Substitutions in a minibinder against a Xylariales DUF7053 protein

The binder covers a surface of the DUF7053 domain-containing protein from Xylariales where a helical stretch meets several strands and loops. Nothing here is measured experimentally: structures and binding effects alike are computed predictions.

Target sequence: MPVETTISTPLPAGVRPASVISLLHNHETYIRVTCPQLISYHRVSSSSSSSSITNVTDRRPTGQTTYKLTLTNRAEGVDSEVDGKAPTGAMLIRTRWRVRADDPGFLREDVEIESNMITRKMVKSNIERGHPEYHRSFLEEAAATNRA

Starting binder, 71 residues: SIEEAIEMIEEMQDEIEQLLEAIANGESNSALNYGIPIDVDESPEDYEQEILEQALDAFAEEVEEIIEALQ

Computed backbone of the complex, before any changes:
Amino acid sequence: MPVETTISTPLPAGVRPASVISLLHNHETYIRVTCPQLISYHRVSSSSSSSSITNVTDRRPTGQTTYKLTLTNRAEGVDSEVDGKAPTGAMLIRTRWRVRADDPGFLREDVEIESNMITRKMVKSNIERGHPEYHRSFLEEAAATNRA
Amino acid sequence: SIEEAIEMIEEMQDEIEQLLEAIANGESNSALNYGIPIDVDESPEDYEQEILEQALDAFAEEVEEIIEALQ
């Protein structure tokens, strides 16, 4: 029984939807923005220029953790799948990142979490607390790229 | 049903027990905190206590939802 949540962030003035989409299609950038405690990553598969599978290693106070990240480009964003584990079992997080060009434009993340009953609630709460900051950082990177 | 509610609560108790065992064994590293900024200089004990508190909060919320569904 998956749990769902949505995070939506308005695009700042001067940030074009096409620029945000282009940055989401850059999988290296996606990894750096969504994993600020990044130790390393290792690409294990690339089925095309628009899809990749990567093992991402992240630092924690108790050590480090590695999860599998699958990214698939879409016309207006990117789909991500995180396959990892919690102490109580496996967890799978599916995210649909989409950029809307409405007025105002916005970056939207639709999240589905598949895990046991306790873990799914913990992950949902963590995503709701933390991903707005990731949205802001990502949009700032997109804005900086545009000013070049 | 009440039988379904009991099964769900028992499953969550098992999940909490597994978490406690993982903490006791030093195996609390996970992707559980995916997507949130954390203080990597935080002590391992404080980090594990925070995870346990989050799990207990989640347990309480699920129990409330289960009880409401029985009404």

The binder's two helices rest against target Met117, Ile118, Lys121 and Met122. The long loop between them reaches the target's strands, where binder Ala31 forms a backbone hydrogen bond with Lys85. Each step is compared with the parent sequence, the best design up to that point.

I16W+Y34F: no predicted change in binding. Binder Trp16 keeps the contact with target Ile118, while Phe34 retains the tyrosine's contacts with target Tyr67, Val82 and Ile93 and adds His131. The ring appears to fit this largely nonpolar site without its hydroxyl.

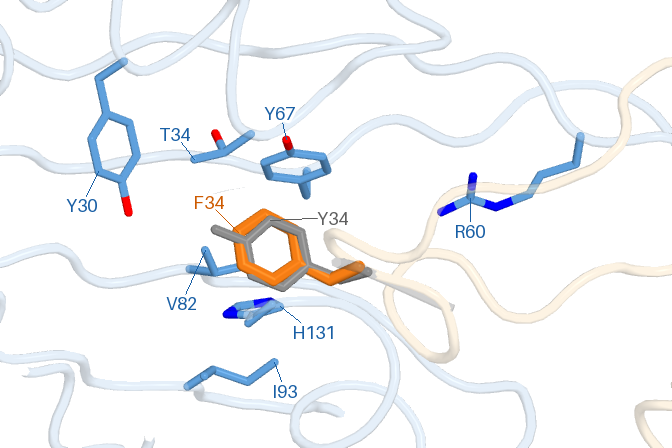
Y34F, with the old side chain gray, the new one orange, and target residues including Tyr67, Val82, Ile93 and His131 blue. The close-ups each come from a single predicted structure, whose polar contacts are dashed; some don't hold up in repeat predictions, and the text doesn't count them.

The next step models M8F, which appears to leave binding unaffected. Phenylalanine lies against target Met117 as methionine does, and finds no additional partner.

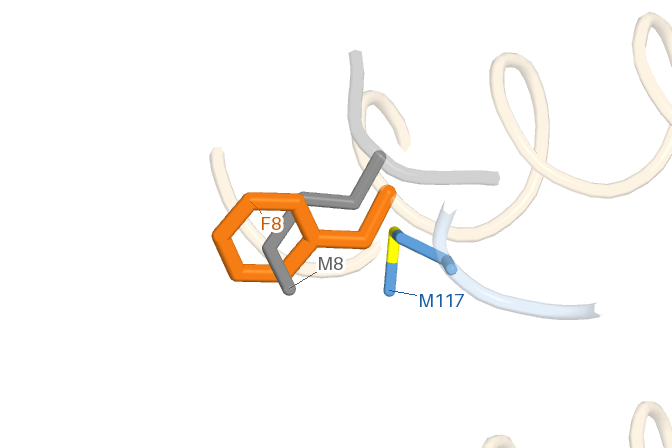
M8F beside target Met117.

Against the target, the N29Q+Y34H+G35W+E62Y variant is predicted to perform on par with the parent sequence. Binder Trp35 reaches target Met91 and Val123, and His34 hydrogen bonds to target Tyr67. However, Gln29 gives up hydrogen bonds to target Thr62 and Gly63, and Tyr62 replaces a salt bridge to target Arg120 with a hydrogen bond. Gains and losses may cancel.

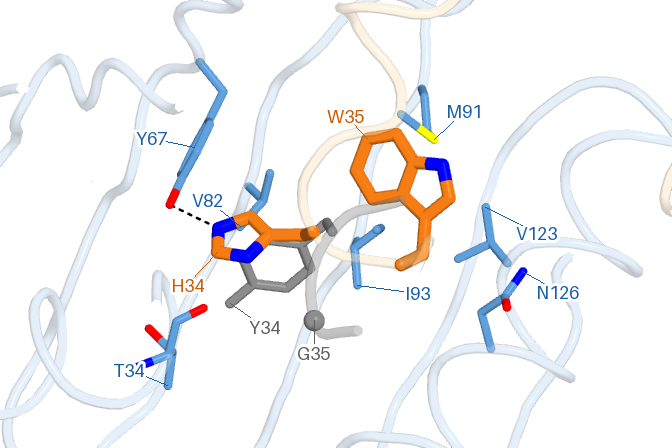
Y34H+G35W among target Tyr67, Val82, Met91, Val123 and Asn126.

On this prediction, L19V+E42G+A55S+E65D would make binding no different. The shorter Val19 loses contact with target Pro87, but Ser55 still meets target Met122, and Asp65 preserves the salt bridge to target Lys121. Binder position 42 stays peripheral.

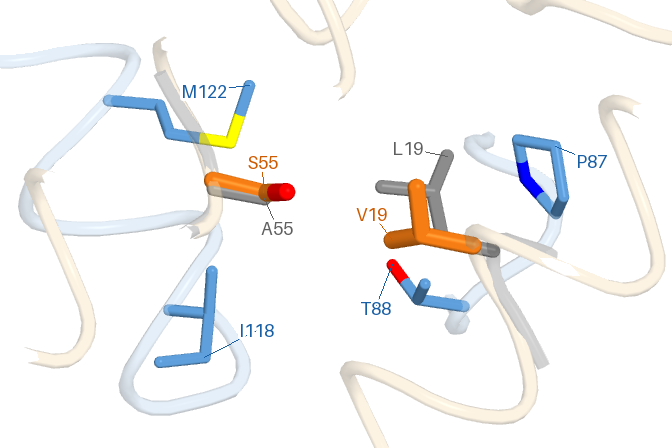
A55S+L19V with target Pro87, Thr88, Ile118 and Met122.

Carrying V40N+E65D, the binder is unchanged in predicted binding relative to the parent sequence. Asn40 only grazes target Gln37, whereas valine rests on both Gln37 and Arg59, suggesting that this packing contributes little. Binder Asp65 again pairs with target Lys121.

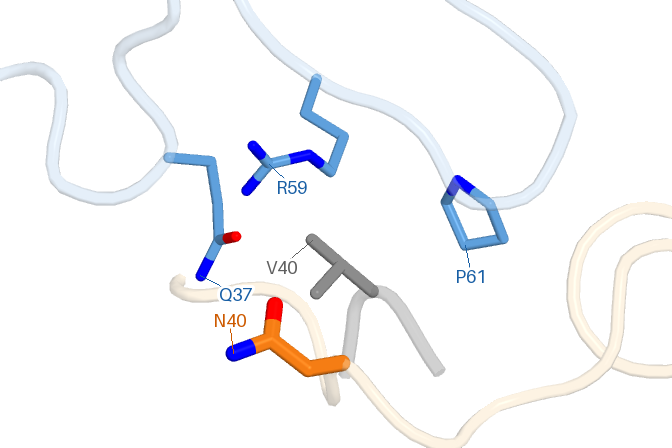
V40N near target Gln37, Arg59 and Pro61.

Y34F+V40I: computed binding stays about the same. Binder Phe34 again keeps the tyrosine's three partners, further evidence that the hydroxyl is dispensable. Ile40 leaves target Gln37 to lie along Arg59, Arg60 and Pro61, without evident benefit.

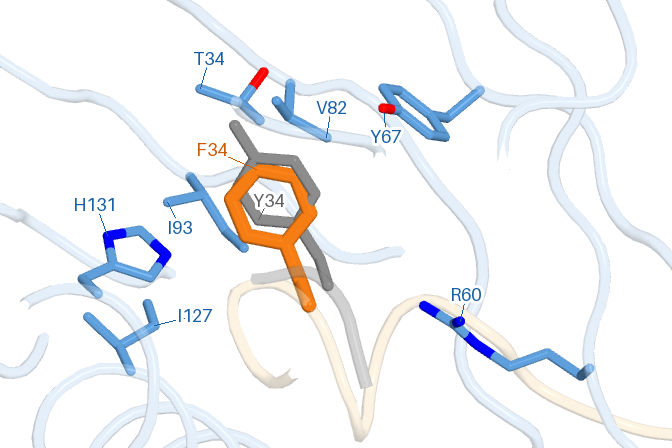
Y34F among target Tyr67, Val82, Ile93, Ile127 and His131.

Modeled alone, Q18A appears to have no effect on binding. Binder Gln18 only brushes target Pro87 and Thr88, so shortening it removes little from the interface.

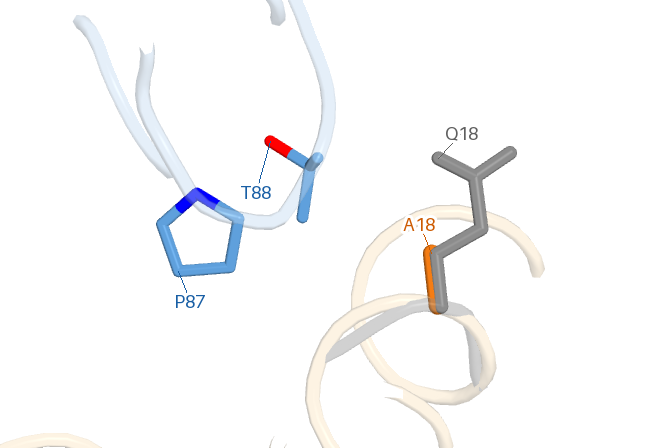
Q18A beside target Pro87 and Thr88.

The I16F+E27I+V40E+P44F variant is predicted to perform worse than the parent sequence. Binder Ile27 gains contact with target Pro87 and Phe44 stays on target Thr62, but Glu40 loses target Arg59. Phe16 largely withdraws from target Ile118, and binder Glu15 loses both its packing and its hydrogen bond there. Disruption around Ile118 is a plausible cause, although no substitution is isolated.

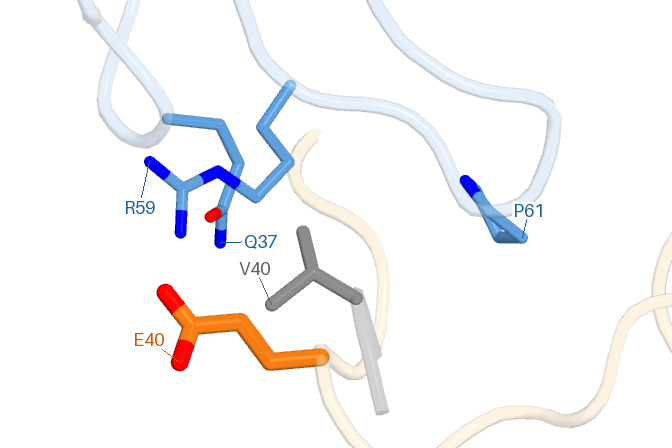
V40E near target Gln37, Arg59 and Pro61.

According to the prediction, N29S+D41H+Y47R+A55E would weaken binding. Binder Tyr47 spans target Arg60, Pro61 and Thr62, whereas arginine keeps only Thr62 and approaches the like charge of target Arg129. Glu55 puts a carboxylate against nonpolar target Met122, and Ser29 loses the asparagine's hydrogen bonds. Any of these could contribute, while binder position 41 makes no lasting contact.

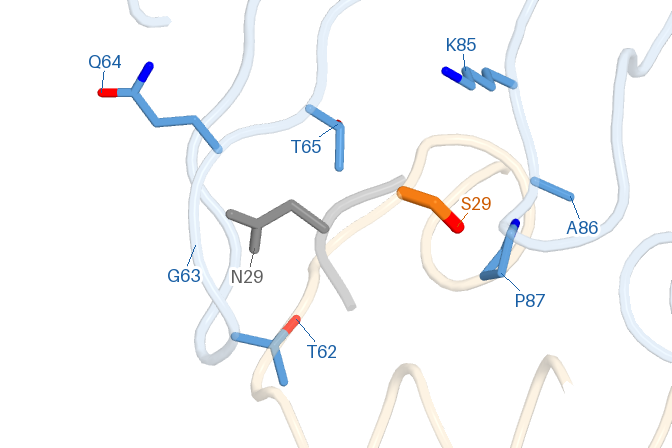
N29S with target Thr62, Gly63, Ala86 and Pro87.

With A55F, the binder is expected to bind much as the parent sequence does. The ring adds target Thr88 and Ile118 to the alanine's contact with Met122. Elsewhere, a hydrogen bond to target Thr65 and the salt bridge to target Arg120 disappear, possibly offsetting the extra packing.

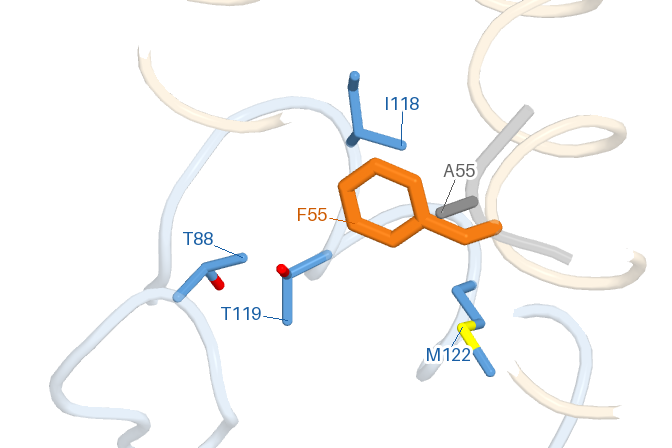
A55F among target Thr88, Ile118, Thr119 and Met122.

M12F+N29H: a worse binder, as modeled. Phe12 keeps the methionine's contacts with target Met117 and Ile118, while His29 touches target Thr62 without the asparagine's hydrogen bonds. Those bonds also vanish in steps with unchanged outcomes, so the contacts do not clearly explain the decline.

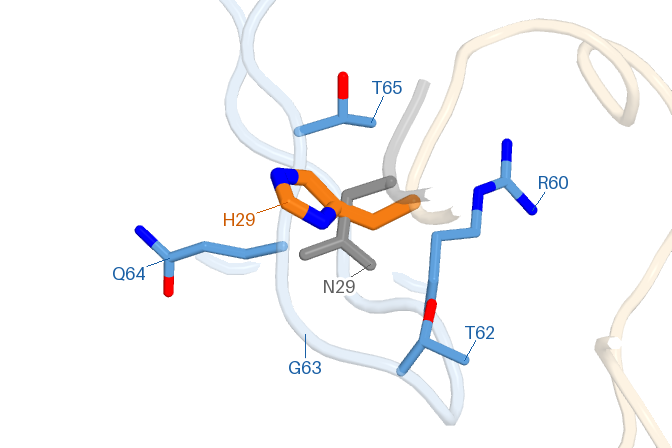
N29H near target Arg60, Thr62, Gly63 and Thr65.

The substitution modeled next is I36R, and it appears to enhance binding. Binder Arg36 keeps the isoleucine's contact with target Asn126, and the backbone at binder positions 33 and 36 gains hydrogen bonds to target Arg60. Leu32 now reaches target Pro87, and Tyr34 reaches target Ile127. Because the arginine sits near positively charged target Arg129, a better-seated loop is a likelier explanation than charge attraction. This variant replaces the starting design as the parent sequence.

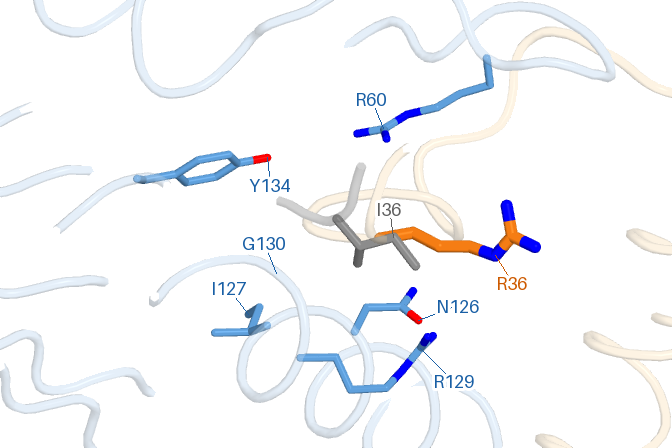
I36R with target Arg60, Asn126, Ile127 and Arg129.

Against the target, the A31L+A58E variant is computed to perform better than the parent sequence. Binder Ala31 packs against target Met91 alone, whereas leucine also reaches Thr65, Tyr67, Val82 and Gly84 and keeps the backbone bond to Lys85. Glu58 exchanges target Ile118 for Met122 and stays against Lys121. Leucine plausibly fills unused space on the strands, though its effect cannot be separated from that of Glu58. Both substitutions are carried forward.

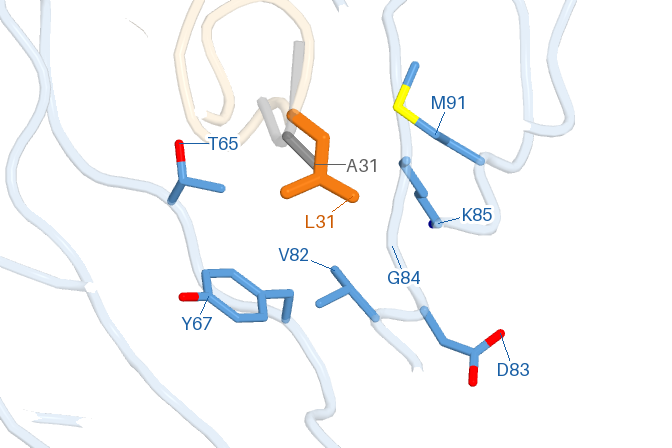
A31L among target Thr65, Tyr67, Val82, Gly84, Lys85 and Met91.

On this prediction, E27D would make binding weaker. In the parent sequence, binder Glu27 rests on target Pro87 and its backbone hydrogen bonds to target Thr62. Aspartate loses that bond and most of the packing. Since the charge is the same, side-chain length or its effect on loop shape probably matters. Glu27 is retained.

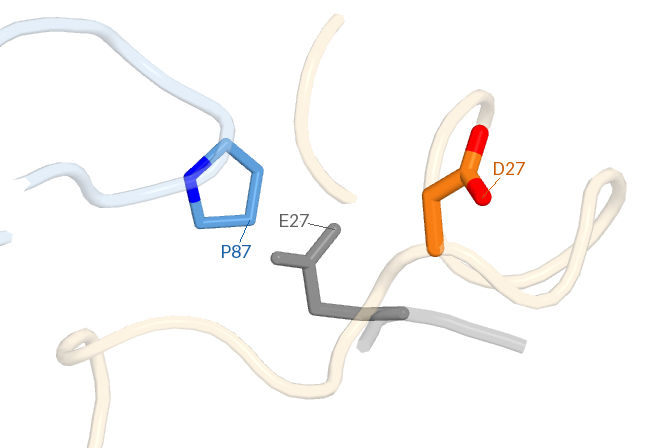
E27D beside target Pro87.

Carrying M8I+E27D+R36Q+F59M, the binder is impaired in predicted binding relative to the parent sequence. Ile8 and Met59 contact target Met117 and Ile118, respectively, and Gln36 replaces the like-charge approach to target Arg129 with a hydrogen bond. Binder Asp27, however, has no stable contact. E27D is unfavorable alone and may account for the decline, leaving the other substitutions unresolved.

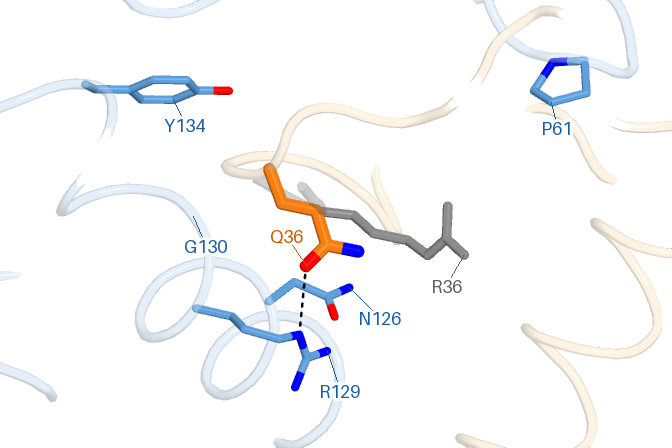
R36Q with target Asn126, Arg129, Gly130 and Tyr134.

D14E+Q18A+S30D+N33T: a better binder by prediction. Binder Thr33 hydrogen bonds to target Arg60, which the asparagine merely rests against, and Asp30 keeps the backbone bond to target Thr65. Nearby, binder Ser28 and Asn29 gain hydrogen bonds to target Gln64 and Thr65, respectively. Binder position 18 shifts from target Thr88 to Pro87, and Glu14 makes only glancing contact. A richer hydrogen-bond network in the loop may explain the gain, but no single substitution can be credited. All four are kept.

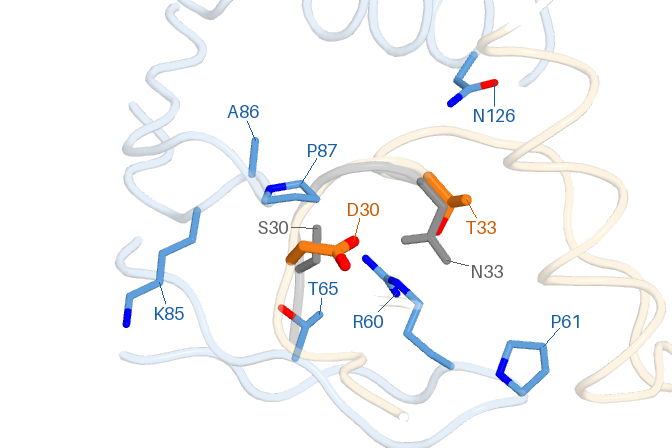
S30D+N33T with target Arg60, Thr65, Lys85 and Pro87.

The best design overall carries D14E+Q18A+S30D+A31L+N33T+I36R+A58E. It is predicted to bind far better than the starting design, and its interface is modeled with confidence.

Final binder: SIEEAIEMIEEMQEEIEALLEAIANGESNDLLTYGRPIDVDESPEDYEQEILEQALDEFAEEVEEIIEALQ

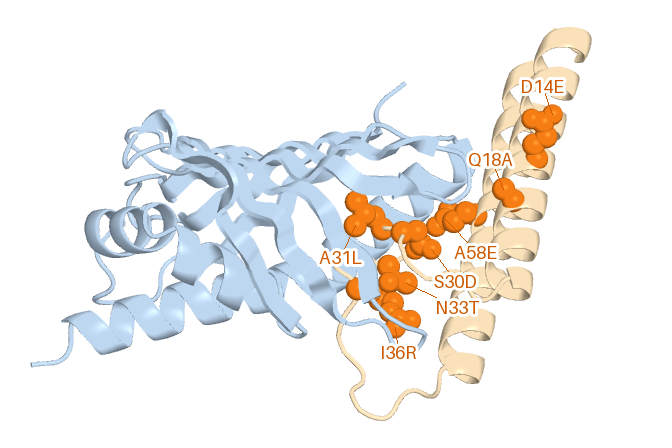
The final complex, with the target pale blue, the binder pale orange and side chains that differ from the start as orange spheres.

The predictions favor a binder whose loop fits closely against the target's strands and adjacent helix. At binder position 31, this means a nonpolar side chain such as leucine against target Tyr67 and Met91, with the backbone paired to Lys85. Binder position 34 suits an aromatic ring, with or without a hydroxyl, against target Tyr67, Val82 and Ile93. Around these anchors, polar residues at binder positions 28 to 30 and 33 hydrogen bond to target Arg60 and the Gln64 to Thr66 strand. Single substitutions support arginine over isoleucine at binder position 36 and glutamate over aspartate at 27.

On the helices, the favored design keeps nonpolar Met12, Ile16 and Phe59 around target Ile118, Glu15 bonded to the neighboring target backbone, and acidic residues at 58, 62 and 65 near target Lys121. Extra aromatic bulk at binder position 8 or 55 brings no predicted gain in binding. The predictions argue against shortening Glu27 to aspartate and, less certainly because the substitutions come in groups, against combining Phe12 with His29, loosening the contacts around target Ile118, or placing charges at binder positions 47 and 55.